User: What surface of the target does the binder cover?

Reply: The target is a bacterial PIN domain-containing protein, and the site spans two helices and a neighbouring strand, mixing hydrophobic and polar side chains. All structures and binding effects here are predicted by computer rather than measured.

User: The target sequence is: MGEKTKVVIDTNVIVSAFGWGGKPADVIRLITSGKILNFTSSEMFTELKKVVGYPRLAFSETSQAEIMEIIFNASSIVDIHESVNIIDDDAEDNKILECAISAGAEFVISGDKHLLTLKSFEGIKIVTPEDFIETWSLKK

The starting binder, an 86-residue minibinder, is: QRNLTILQLAKGVQRAAKEGNPRDAAGYLDRLQRKARRSRQRAEAMSKVRDLKYHAADPEYLADEENRAKFNHILFRLFMIPDADQ

With this as the reference, what do His73Phe, Phe76Trp and Ile81Arg in the binder's fifth helix do?

Reply: The variant ranks worse. Neither it nor the start has a reliable placement on the target, so contacts cannot explain why. The start remains the reference.

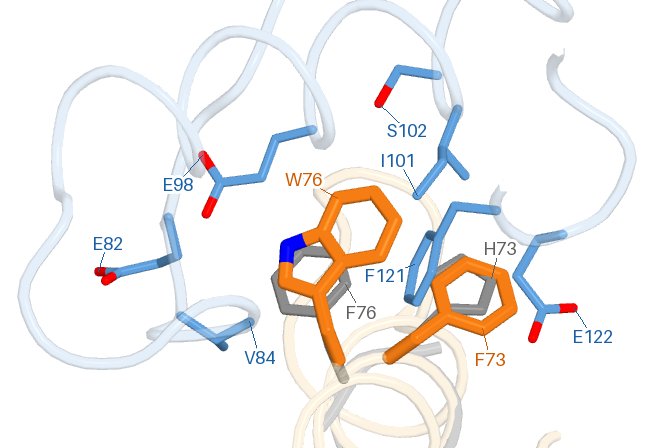
Phe76Trp and His73Phe near target Glu98, Ile101 and Phe121, with the old binder overlaid on the new pose, old side chains gray, new ones orange and target residues blue. Only one of the repeated predictions is pictured each time, with dashes for its possible hydrogen bonds; the discussion ignores those that don't recur across predictions.

User: What about Gln8Met in the first helix and Asp51Glu in the third?

Reply: This pair ranks better and becomes the reference. The binder now has a credible pose, with Met8 against target Ile77 and Asp79 and Glu51 making no lasting contact. Methionine's flexible, nonpolar chain may suit the isoleucine, but the swaps' effects cannot be separated.

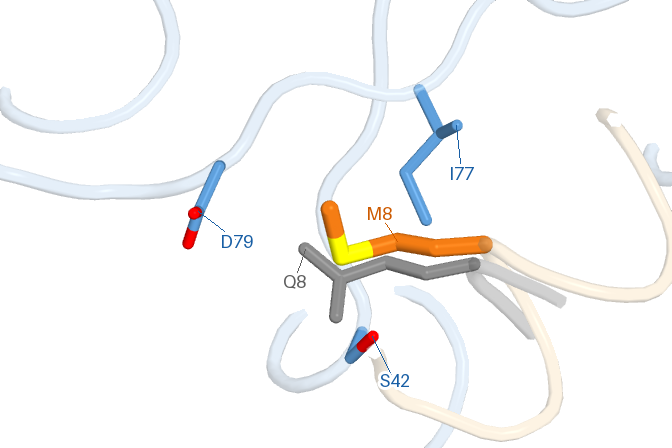
Gln8Met beside target Ser42, Ile77 and Asp79.

User: And Phe76Lys with Phe79Tyr, in the fifth helix?

Reply: They rank far worse, and the pose becomes uncertain. In the reference, binder Phe76 rests on target Met68, Glu69 and Phe72, while binder Phe79 meets target Phe45 and Phe72. A charge and a hydroxyl are probably costly to bury in this largely greasy patch.

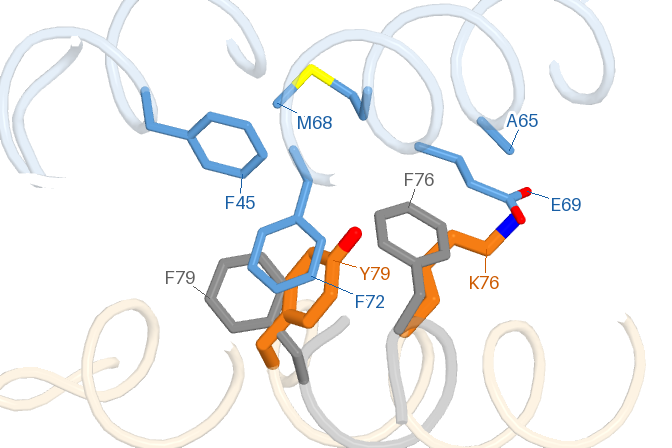
Phe76Lys and Phe79Tyr by target Phe45, Met68, Glu69 and Phe72.

User: How do Lys11Arg, Phe76Ala and Phe79Gln fare?

Reply: The variant ranks far worse, with no dependable pose. Lys11, in the first helix, normally lies against target Phe72 and Ile77 and hydrogen-bonds to the backbone of target Phe72 and Ser75. Arginine's broader tip may fit poorly, though removing both binder rings could be explanation enough.

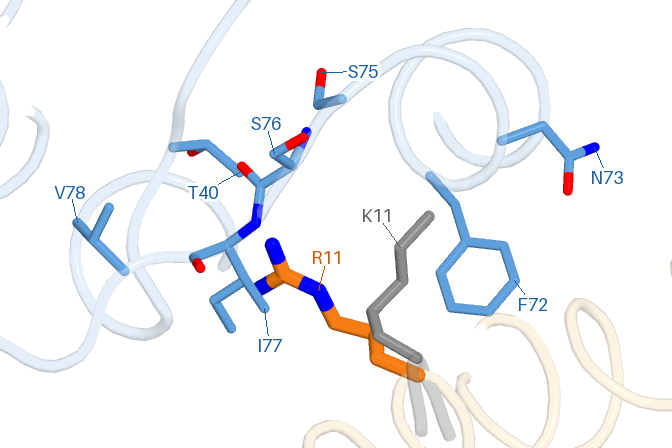
Lys11Arg near target Phe72, Ser75 and Ile77, overlaid on the reference pose.

User: What of Arg2Pro in the opening loop, plus Lys53Met in the third helix?

Reply: That ranks worse, and the placement is unclear. Proline cannot keep Arg2's salt bridge to target Asp79, which may matter. Lys53 has no stable target contact to lose.

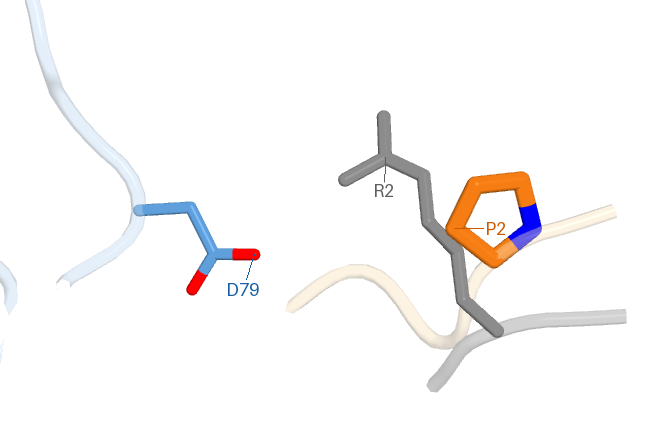
Arg2Pro beside target Asp79.

User: Suppose the first helix takes Leu7Arg and Lys11Arg?

Reply: It ranks far worse, without a trustworthy pose. Binder Leu7 nestles among target Phe45, Phe72 and Ile77, where a charged group is probably unwelcome. Lys11's backbone bonds are also at risk.

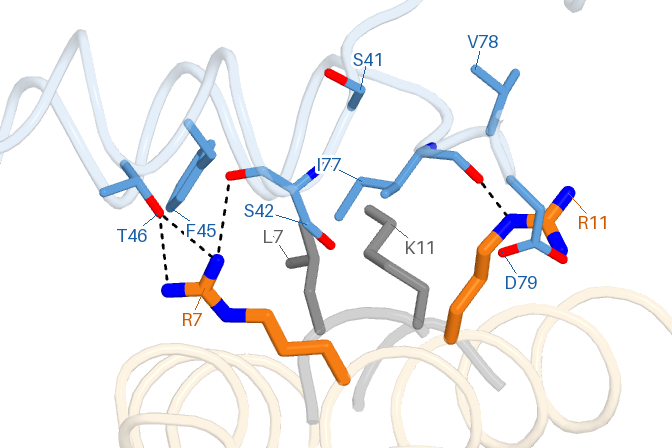
Leu7Arg and Lys11Arg near target Ser42, Phe45 and Ile77.

User: What about Met8Gln, Ala10Tyr and Phe79Leu?

Reply: Together they rank worse and leave the pose unresolved. Ala10, in the first helix, sits against target Phe72, so tyrosine may crowd it. The other swaps alter side chains touching target Ile77, Asp79 and both phenylalanines, so the cause is ambiguous.

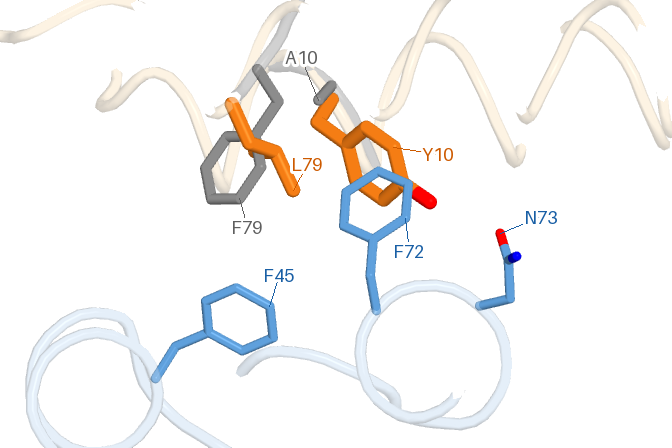
Phe79Leu and Ala10Tyr near target Phe45, Phe72 and Asn73, overlaid on the reference pose.

User: And Thr5Asn in the opening loop, with Ala10Tyr and Phe76Ala?

Reply: This set ranks far worse, with no reliable placement. Thr5's hydrogen bond to target Ser42 is at stake, Tyr10 adds bulk, and Ala76 is probably too short to cover target Met68 and Phe72. The reference is still the Met8 and Glu51 design.

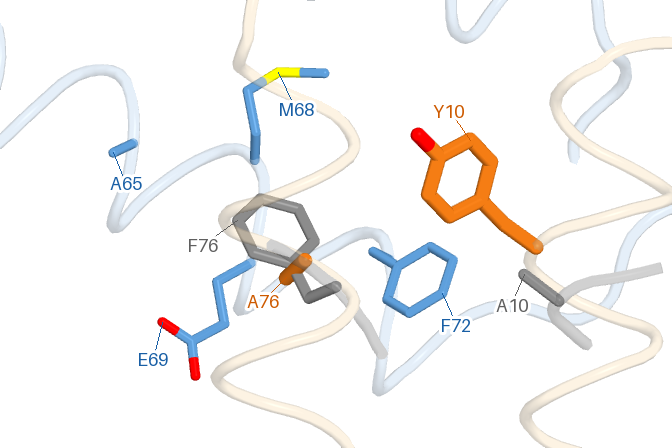
Phe76Ala and Ala10Tyr by target Ala65, Met68, Glu69 and Phe72.

User: How about Arg15Ile, Lys53Arg and Pro82Leu, in the first, third and fifth helices?

Reply: The variant ranks far better, and all three swaps carry into the new reference. None of these positions steadily touches the target, before or after. Elsewhere, binder Asp83 gains a salt bridge to target Lys49, while binder Phe79 leaves target Phe72 and binder Met80 leaves target Met68. Removing a helix-disrupting proline might help position Asp83, but that is an inference.

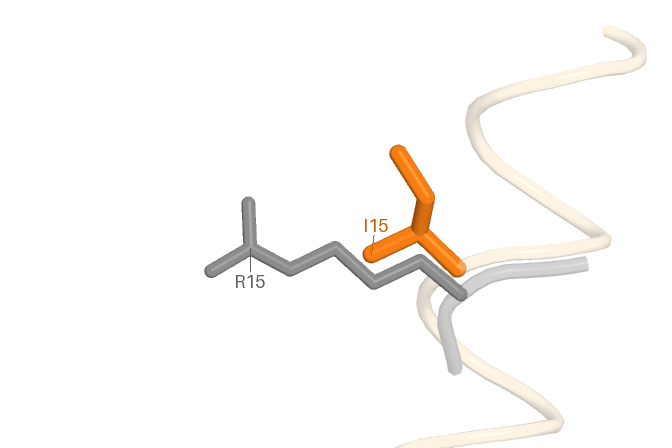
Arg15Ile, with no target residue close enough to draw.

User: What happens with Met8Gln, Ile15Arg and Glu51Asp?

Reply: It ranks about the same, so the reference stands. Met8 now touches only target Asp79, whereas Gln8 hydrogen-bonds to it and reaches target Ile77. Binder Phe79 regains target Phe72, and positions 15 and 51 still have no steady contacts. Since this variant differs from the start only by Arg53 and Leu82, one or both appear sufficient for the gain.

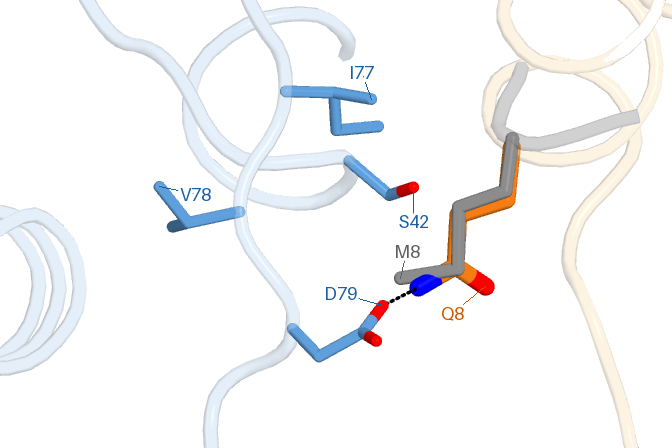
Met8Gln beside target Ser42, Ile77, Val78 and Asp79.

User: And Met8Phe, Phe76Leu and Phe79Tyr?

Reply: These rank far worse, and the pose is no longer dependable. Leucine is hydrophobic but may not match Phe76's flat coverage of target Met68, Glu69 and Phe72. New rings or hydroxyls could also disturb Met8's contact with target Asp79 and Phe79's with target Phe45.

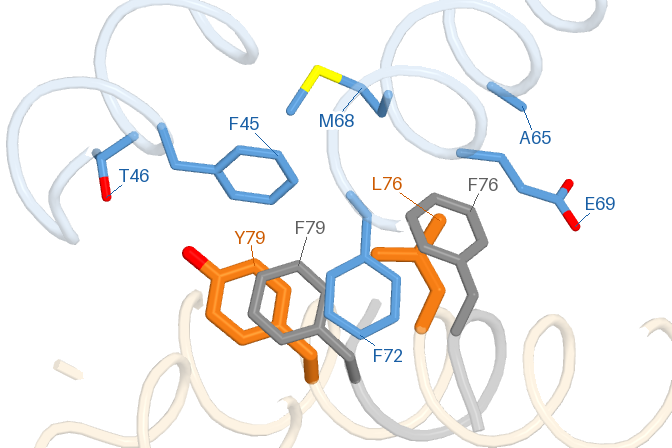
Phe76Leu and Phe79Tyr by target Phe45, Met68, Glu69 and Phe72.

User: What do Arg2Gln, Gln14Glu and Phe76Ser do?

Reply: They rank far worse. Ser76 hydrogen-bonds to target Glu69 and still touches target Phe72, but loses target Met68. In the first helix, Glu14 drops Gln14's hydrogen bond to target Asn73, while Arg2 has no lasting contact in this reference. Binder His73 and Leu75 also lose their holds on target Glu69 and Phe72. New contacts, including a salt bridge from binder Arg77 to target Glu69, apparently cannot compensate.

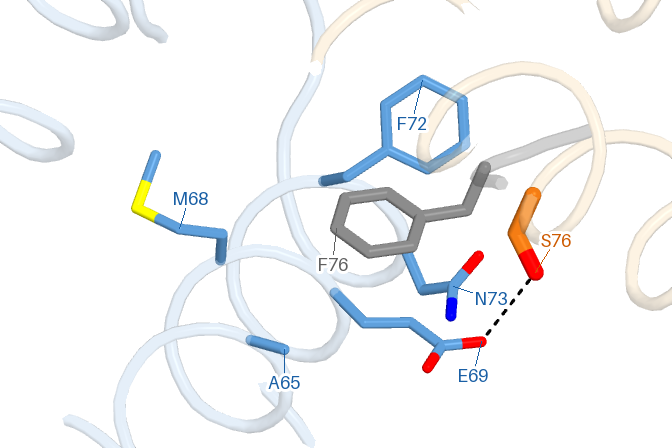
Phe76Ser near target Ala65, Met68, Glu69 and Phe72.

User: What about Leu7Phe, Leu75Met and Phe79Leu?

Reply: The ranking is essentially unchanged, and the reference stays. Phe7 keeps target Phe45 but trades target Phe72 and Ile77 for Ser42. Met75 loses Leu75's contact with target Phe72, while Leu79 shifts from target Phe45 to Phe72, which binder Gln14 also reaches. The patch seems to tolerate this hydrophobic reshuffle.

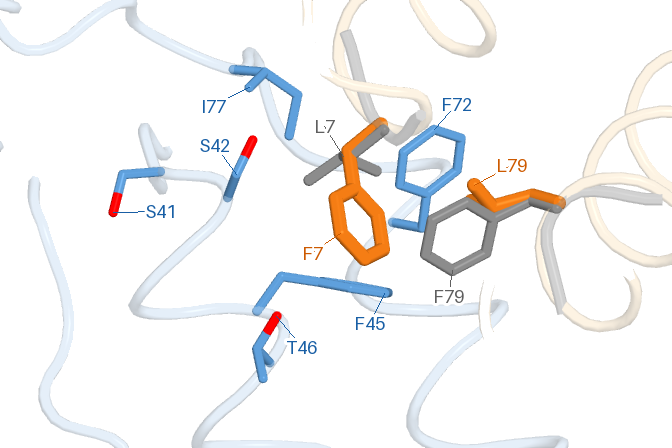
Leu7Phe and Phe79Leu by target Ser42, Phe45, Phe72 and Ile77.

User: And Gln14Met, His73Tyr and Phe79Trp?

Reply: That combination ranks worse. Met14 and Tyr73 still touch target Asn73 and Glu69, respectively, but both hydrogen bonds disappear. Trp79 extends beyond target Phe45 to Lys49 and Met68, and binder Met8 gains target Ile77, while binder Leu75 loses target Phe72. Extra packing seems a poor substitute for the polar pairings.

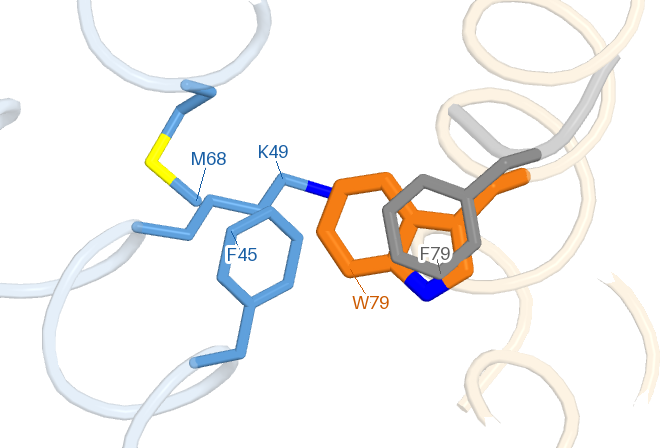
Phe79Trp against target Phe45, Lys49 and Met68.

User: How do Phe76Asn and Phe79Met fare?

Reply: The pair ranks far worse and has no clear pose. Methionine might still cover target Phe45, but small, polar asparagine seems ill suited to replace the ring over target Met68 and Phe72.

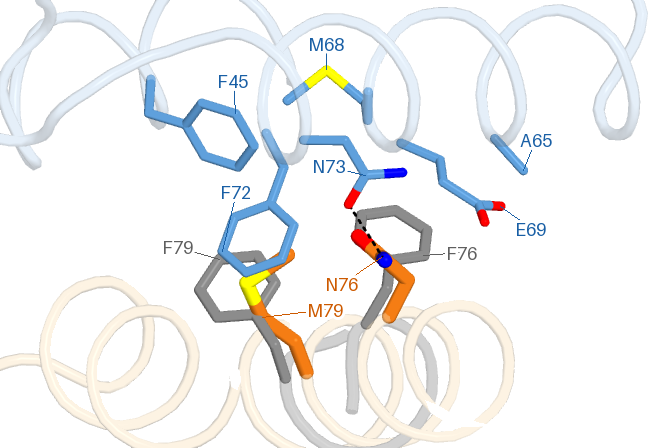
Phe76Asn and Phe79Met near target Phe45, Met68, Glu69 and Phe72.

User: What about Gln14Asp, His73Asn and Ala84Tyr?

Reply: This variant ranks far worse. Asn73 on the binder preserves the hydrogen bond to target Glu69, and binder Phe79 regains target Phe72, but Asp14 loses target Asn73. In the fifth helix, Ala84 only grazes target Lys49, and Tyr84 makes no stable contact. The lost bond at position 14 is a plausible cause, though it is not isolated.

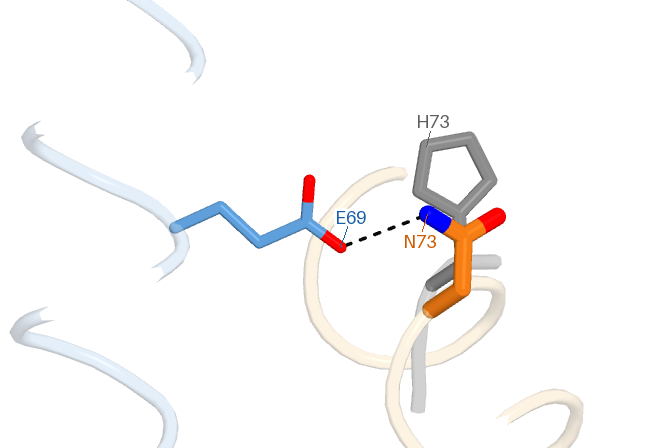
His73Asn beside target Glu69.

User: Which design is best overall?

Reply: The reference carrying Gln8Met, Arg15Ile, Asp51Glu, Lys53Arg and Pro82Leu ranks far better than the start and has a confidently predicted interface.

Its sequence is: QRNLTILMLAKGVQIAAKEGNPRDAAGYLDRLQRKARRSRQRAEAMSKVRELRYHAADPEYLADEENRAKFNHILFRLFMILDADQ

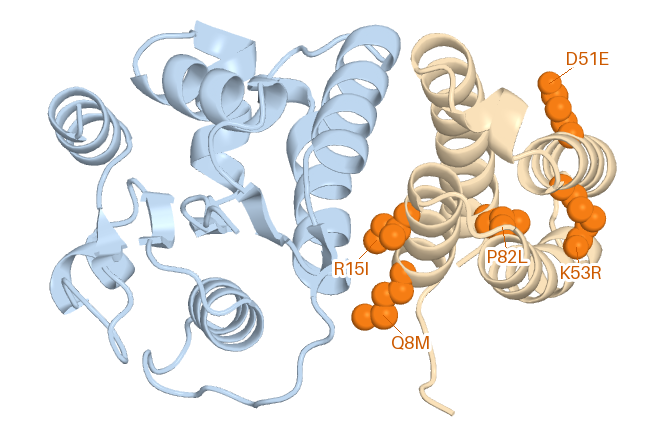
The final complex, with the target pale blue, the binder pale orange and side chains that differ from the start as orange spheres.

User: So what does this target want from a binder?

Reply: The predictions favor hydrophobic cover for target Phe45, Met68, Phe72 and Ile77, supplied by binder Leu7, Ala10, Leu75, Phe76 and Phe79. Every variant replacing Phe76 ranks lower, although each includes other swaps. Positions 7, 75 and 79 tolerate some nonpolar alternatives, and position 8 takes methionine or glutamine.

Around that core, they favor polar partners: binder Thr5 for target Ser42, Lys11 for the backbone of target Phe72 and Ser75, Gln14 for target Asn73, His73 for target Glu69, and Asp83 for target Lys49. Binder Arg53 and Leu82 are worth keeping together despite lacking steady contacts.

On this evidence, avoid charged or polar side chains in the hydrophobic core, tyrosine at 10, arginine at 11, and acidic or nonpolar replacements for Gln14.